Interviewer: The target is a putative Fis-like DNA-binding protein from Xanthomonadales: MSAASAKPSTATSDCGDNALAQCVTQLVRRYLRDLDGNAADAELHDLVMRSAEAPLLREVLAWHGGNQSRAAATLGINRATLRKKLGQHGLD

The starting binder is a nanobody, numbered sequentially along its chain: DVQLVESGGGLVQAGGSLRLSCAASGFTFMLHWMYWGRQAPGKGREWVSFITGKGGFTAYASSVKGRFTISRDNAKNTLYLQMNNLKPEDTALYYCAKQADDSEGGSLSWGQGTQVTVSS

How does it sit?

Designer: Every structure and outcome here is a computed prediction, with no laboratory measurement behind it. The binder's Trp33, Tyr35, Trp47, Phe50 and Phe57 cover a target patch around Leu61, Gly65, Gly66 and Leu91. CDR2 meets the target's terminal Asp92, and CDR3 reaches its Ser69.

Interviewer: Binder Gln99 grazes target Gln68. Does Q99D damage the interface?

Designer: No, it likely benefits binding, and this design becomes the reference, the one we build on and compare against. Asp99 hydrogen-bonds to Gln68 and forms a salt bridge with target Arg83, which probably explains the gain. Binder Thr52 also gains backbone bonds to the target's tail, while Trp33 and Phe50 shed some contact.

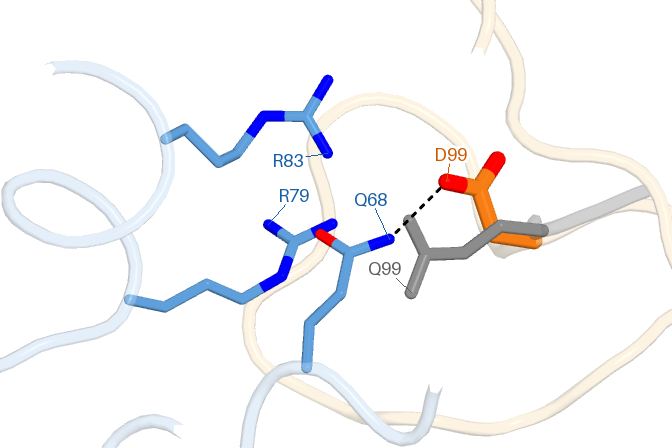
Q99D beside target Gln68, Arg79 and Arg83, with the old side chain gray, the new orange and target residues blue. Throughout, dashed lines are the polar contacts of just the one model drawn; the discussion ignores those that don't recur across predictions.

Interviewer: Is D99P, replacing that partner of Gln68 and Arg83, expected to increase affinity?

Designer: No, a large decrease is expected. Proline makes no stable contact, presumably because it lacks a charged, hydrogen-bonding side chain, and Thr52 loses its new bonds.

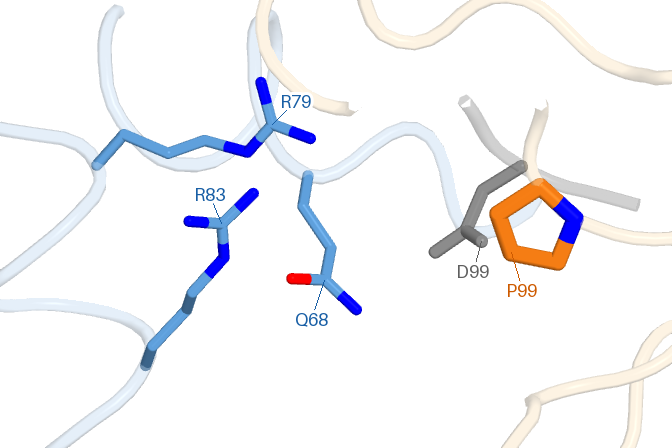
D99P with target Gln68, Arg79 and Arg83.

Interviewer: Any binding benefit from D99N at the same spot?

Designer: None, it's a major predicted liability, and the binder can't be placed reliably. Asparagine resembles aspartate in shape but is neutral, suggesting that the charge matters.

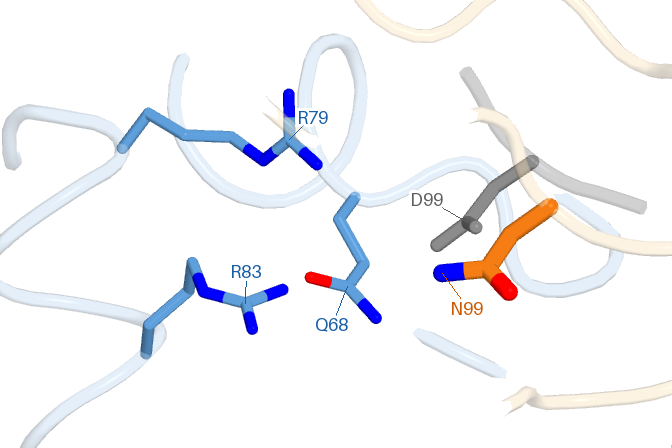
D99N with target Gln68, Arg79 and Arg83.

Interviewer: In the reference, binder Gly53 only brushes target Asp92. Does G53N harm the interface?

Designer: No, binding likely improves, and the mutation joins the reference. Asn53 rests against Asp92, plausibly supplying contact surface that glycine lacks.

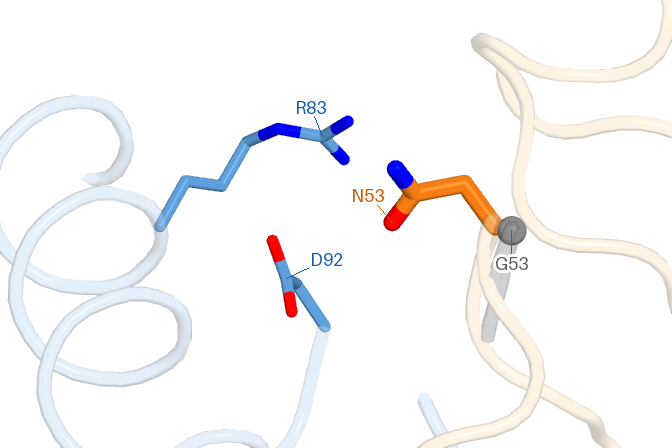
G53N near target Arg83 and Asp92.

Interviewer: Binder Ala59 sits against target Ala62. Should A59V raise affinity?

Designer: No, a steep drop is expected. Valine still touches Ala62, so the contacts don't explain it. Its branched side chain may be too bulky here.

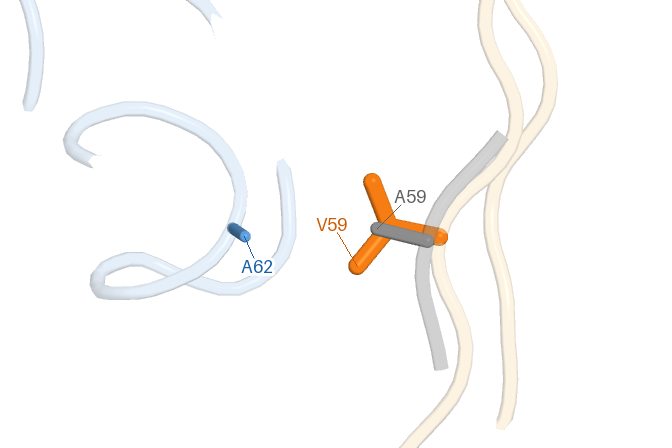
A59V beside target Ala62.

Interviewer: Binder Gly55 skims target Asp92, and binder Asp101 skims target Arg79. Asp99 now pairs with Arg79 as well as Arg83 and Gln68. Any benefit from G55K, D99E and D101R together?

Designer: None, predicted binding is far worse. Glu99 keeps the salt bridges but loses Gln68, Lys55 hardly engages, Arg101 finds no lasting partner, and Thr52 loses its bond to target Leu91. Glutamate's length or positive charge near the target arginines could be responsible.

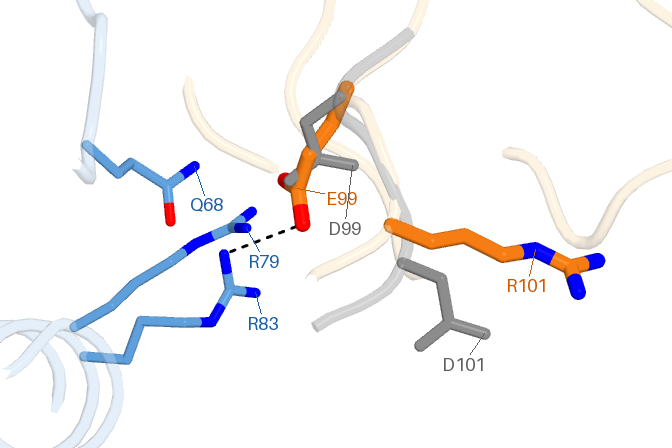
D99E and D101R with target Gln68, Arg79 and Arg83.

Interviewer: Binder Lys54 forms a salt bridge with target Asp92, and Phe57 covers target Arg58, Leu61 and Leu91. Do K54R and F57A, with D99L at the arginine-facing position, damage the interface?

Designer: Yes, binding likely suffers badly, and no dependable pose emerges. Removing both an aromatic ring and the acid is a plausible cause, though the mutations aren't separated.

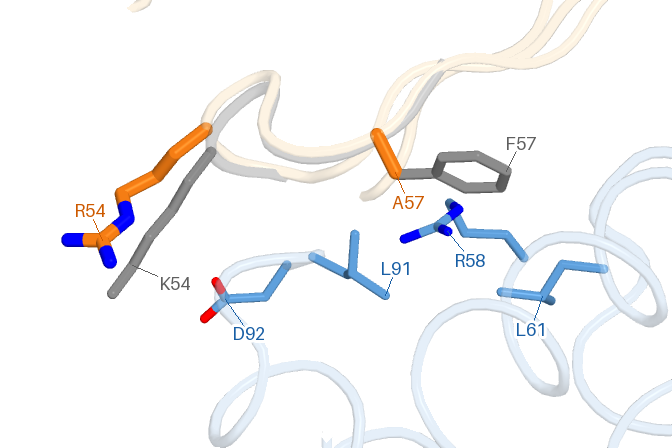
F57A and K54R in an overlay with target Arg58, Leu61, Leu91 and Asp92.

Interviewer: Binder Phe50 lies on target Leu61, Gly65 and Gly66, while Asn53 meets Asp92 and Asp101 grazes Arg79. Are F50I, N53D and D101I expected to increase affinity?

Designer: No, a large decrease is expected, with the binder's placement uncertain. Isoleucine may fit the flat glycine surface poorly, and Asp53 may repel target Asp92.

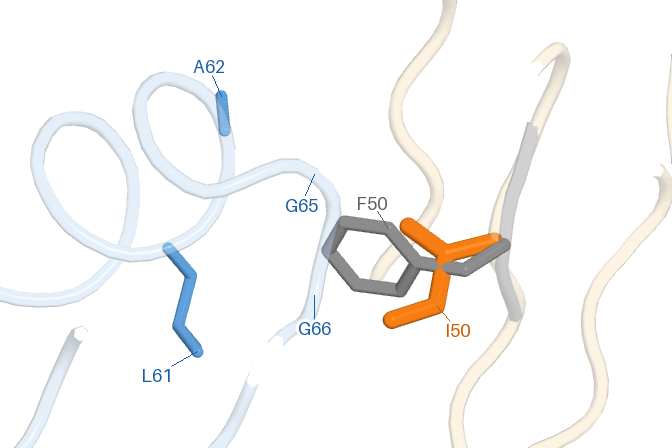
F50I in an overlay with target Leu61, Ala62, Gly65 and Gly66.

Interviewer: Binder Trp33 nestles against target Leu61, Gln68 and Leu86. Any benefit from W33A?

Designer: None, it's a severe predicted liability that leaves no convincing pose. A methyl group presumably can't fill the space that tryptophan's broad ring occupies against those leucines.

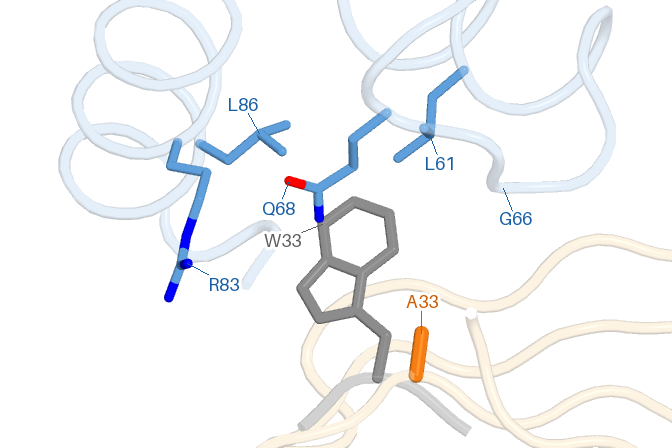
W33A among target Leu61, Gly66, Gln68, Arg83 and Leu86.

Interviewer: Binder Leu31 and Ala100 bond through their backbones to target Arg83 and Arg79 respectively, and binder Gly105 has no regular partner. Do L31S, A100D and G105D hurt the interface?

Designer: No, they likely help binding, and all three enter the reference. Both backbone bonds persist, and Asp105 adds one to target Asn67. Binder Asp101 gains a backbone bond to Arg79 and takes over a salt bridge to it from binder Asp102. Extra negative charge may suit this basic patch, but no single mutation can be credited.

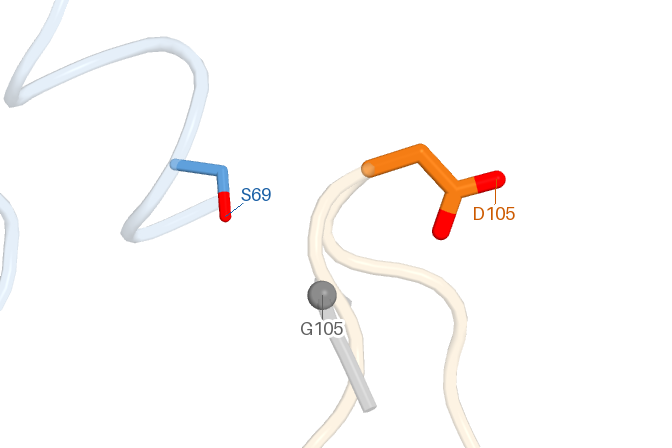
G105D in an overlay with target Ser69.

Interviewer: Given those bonds between Asp101 and target Arg79, should D101F raise affinity?

Designer: No, little change is expected, so the reference stays. Phe101 keeps the backbone bond and loses the salt bridge, which therefore seems dispensable.

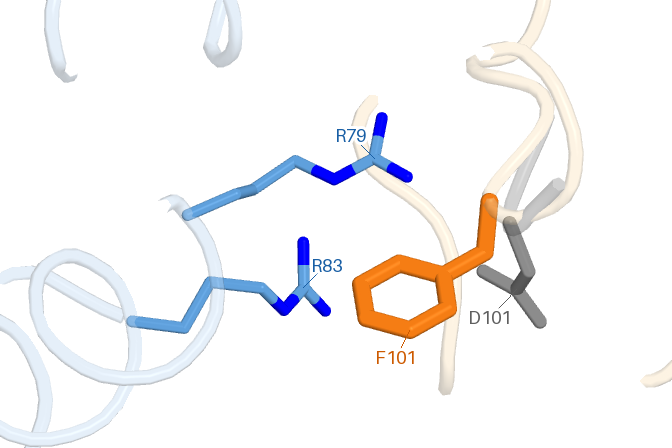
D101F near target Arg79 and Arg83.

Interviewer: Binder Tyr35 bonds to the target backbone at Gly66, Thr52 does so at Leu91 and Asp92, and Asp99 holds Gln68 and Arg83. Any benefit from Y35R, T52R and D99T?

Designer: None, modelled binding is much poorer, without a trustworthy pose. Several polar anchors change at once, and the long arginines may not fit.

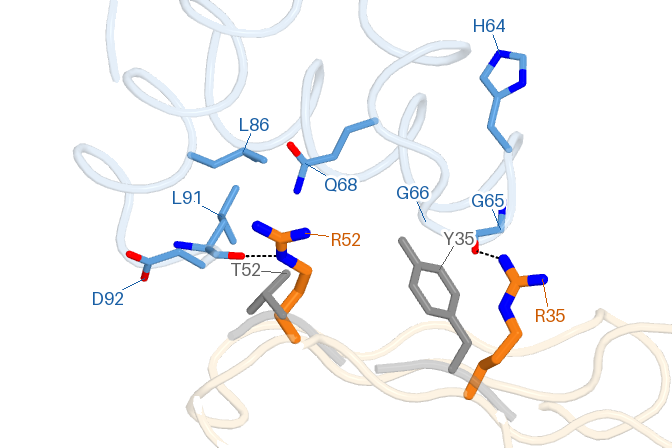
T52R and Y35R with target residues including Gly66, Leu91 and Asp92.

Interviewer: Binder Asp105 bonds through its backbone to target Asn67. Does D105T damage the interface?

Designer: No, binding likely holds, though the reference keeps aspartate. Threonine makes the same backbone bond, which may be why it's tolerated even as Asp101 loses its bonds to target Arg79.

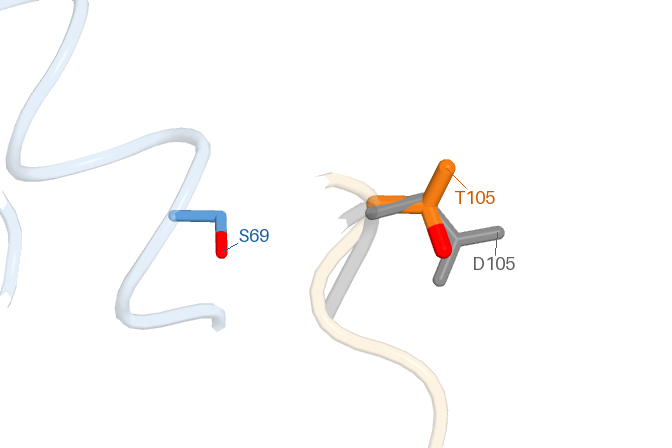
D105T near target Ser69.

Interviewer: Binder Ser31 has a backbone bond to target Arg83. Is S31G expected to increase affinity?

Designer: No, it's expected to stay about level, and serine remains. Glycine just brushes Arg83, and Trp33 slips off target Gly66, so those contacts appear to contribute little.

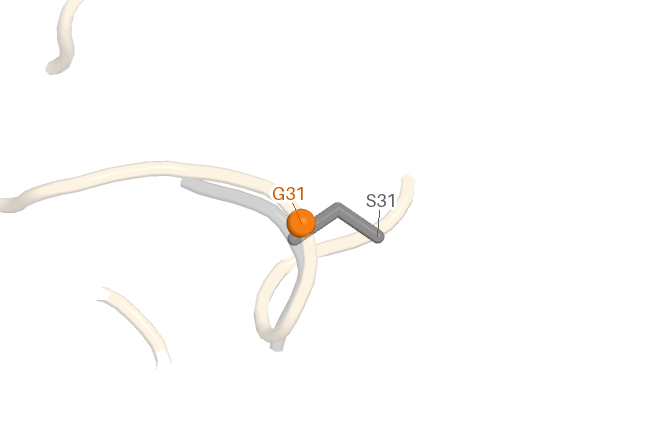
S31G, with no target residue close enough to draw.

Interviewer: Binder Tyr35, Phe50 and Phe57 cover the target's Gly66, Leu61 and Leu91 patch. Any benefit from Y35R, F50Y and F57N?

Designer: None, they're a heavy predicted liability, and the pose is unresolved. All three add polarity, which probably suits this largely nonpolar surface poorly.

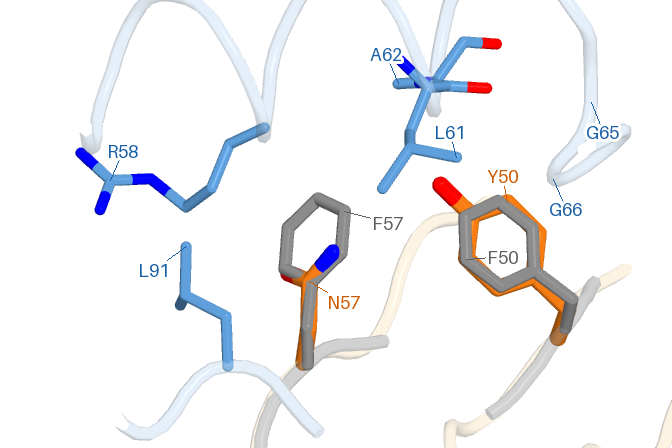
F50Y and F57N with target residues including Arg58, Leu61, Gly66 and Leu91.

Interviewer: Binder Thr52 bonds to the backbone of target Leu91 and Asp92. Does T52Q alone harm the interface?

Designer: Yes, binding likely suffers greatly, and no reliable arrangement appears. Glutamine can hydrogen-bond, but it's probably too long to replace a hydroxyl held close to the chain.

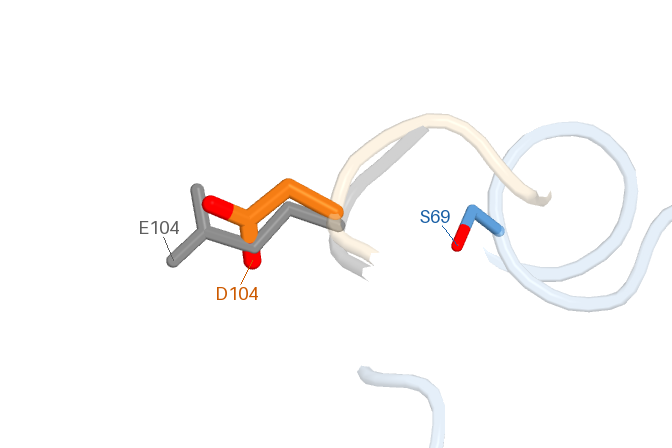
T52Q beside target Gly90, Leu91 and Asp92.

Interviewer: Binder Glu104 makes a backbone bond to target Ser69. Should E104D raise affinity?

Designer: No real change is expected, and the reference stands. Asp104 retains the bond, which apparently doesn't depend on side-chain length.

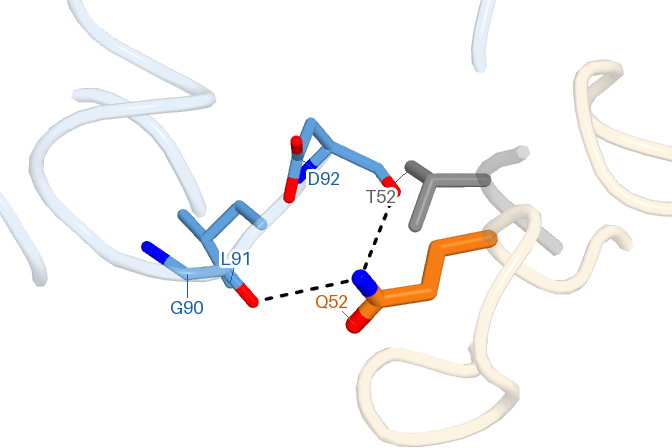
E104D beside target Ser69.

Interviewer: Binder Thr52, Lys54 and Phe57 hold the target's Leu91 and Asp92, with Phe57 also reaching Arg58 and Leu61. Any benefit from T52S, K54A and F57A?

Designer: None, predicted binding falls sharply. Serine preserves threonine's contacts, but Ala54 loses the salt bridge and Ala57 reaches only Leu91. Binder Ser31 and Asp99 also lose hydrogen bonds, although Asp101 gains a salt bridge to target Arg83. The alanines seem the likelier cause.

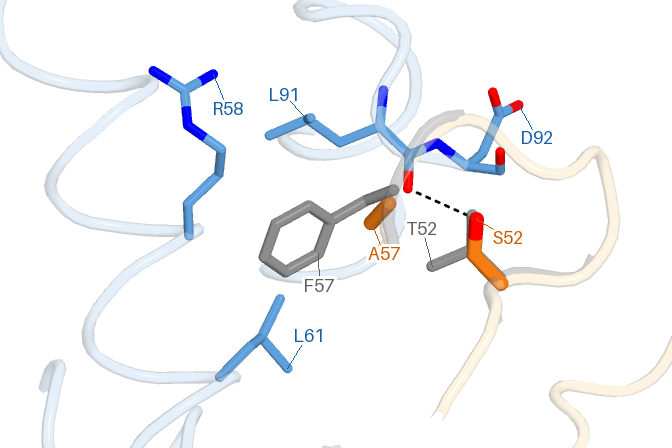
T52S and F57A with target Arg58, Leu61, Leu91 and Asp92.

Interviewer: Binder Ser103 grazes target Ser69, and binder Gly106 grazes Asn67 and Ser69. Do S103F and G106K, with F57R at that same ring, damage the interface?

Designer: Yes, binding likely suffers severely, with no clear pose. Arg57 would put positive charge beside target Arg58 and the leucines, though the bulkier CDR3 may also contribute.

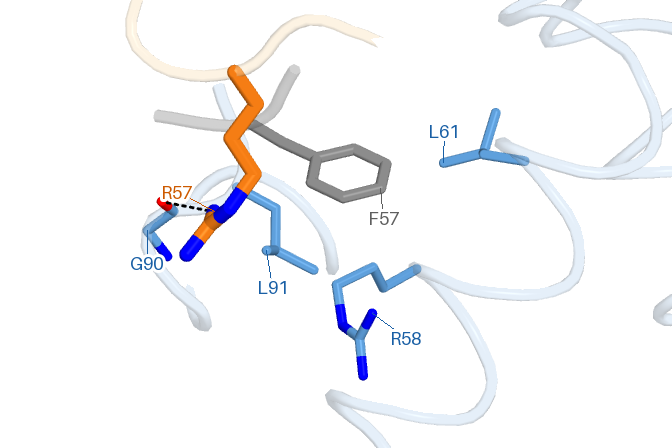
F57R with target Arg58, Leu61, Gly90 and Leu91.

Interviewer: Which design comes out best overall?

Designer: The one carrying L31S, G53N, Q99D, A100D and G105D. Its predicted binding is far better than the start's, with moderate confidence in the interface. Its sequence is: DVQLVESGGGLVQAGGSLRLSCAASGFTFMSHWMYWGRQAPGKGREWVSFITNKGGFTAYASSVKGRFTISRDNAKNTLYLQMNNLKPEDTALYYCAKDDDDSEDGSLSWGQGTQVTVSS

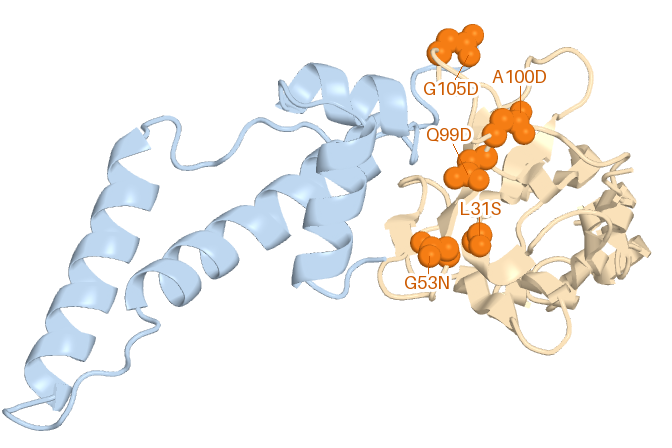
The final complex, with the target pale blue, the binder pale orange and side chains that differ from the start as orange spheres.

Interviewer: What does this target want from a binder?

Designer: The predictions favor an aromatic face over the target's leucines and glycine loop. Trp33 has the clearest support, while Tyr35, Phe50 and Phe57 change only in combinations and Trp47 is never varied. They favor aspartate at binder position 99, facing target Gln68 and Arg83. Around target Asp92, they favor a short hydroxyl side chain at 52, asparagine at 53 and probably lysine at 54.

Binder positions 31, 101, 104 and 105 make mostly backbone contacts and tolerate the single substitutions tried. The predictions argue against neutralizing Asp99, enlarging Thr52 or Ala59, and trading the aromatic rings for small or charged side chains.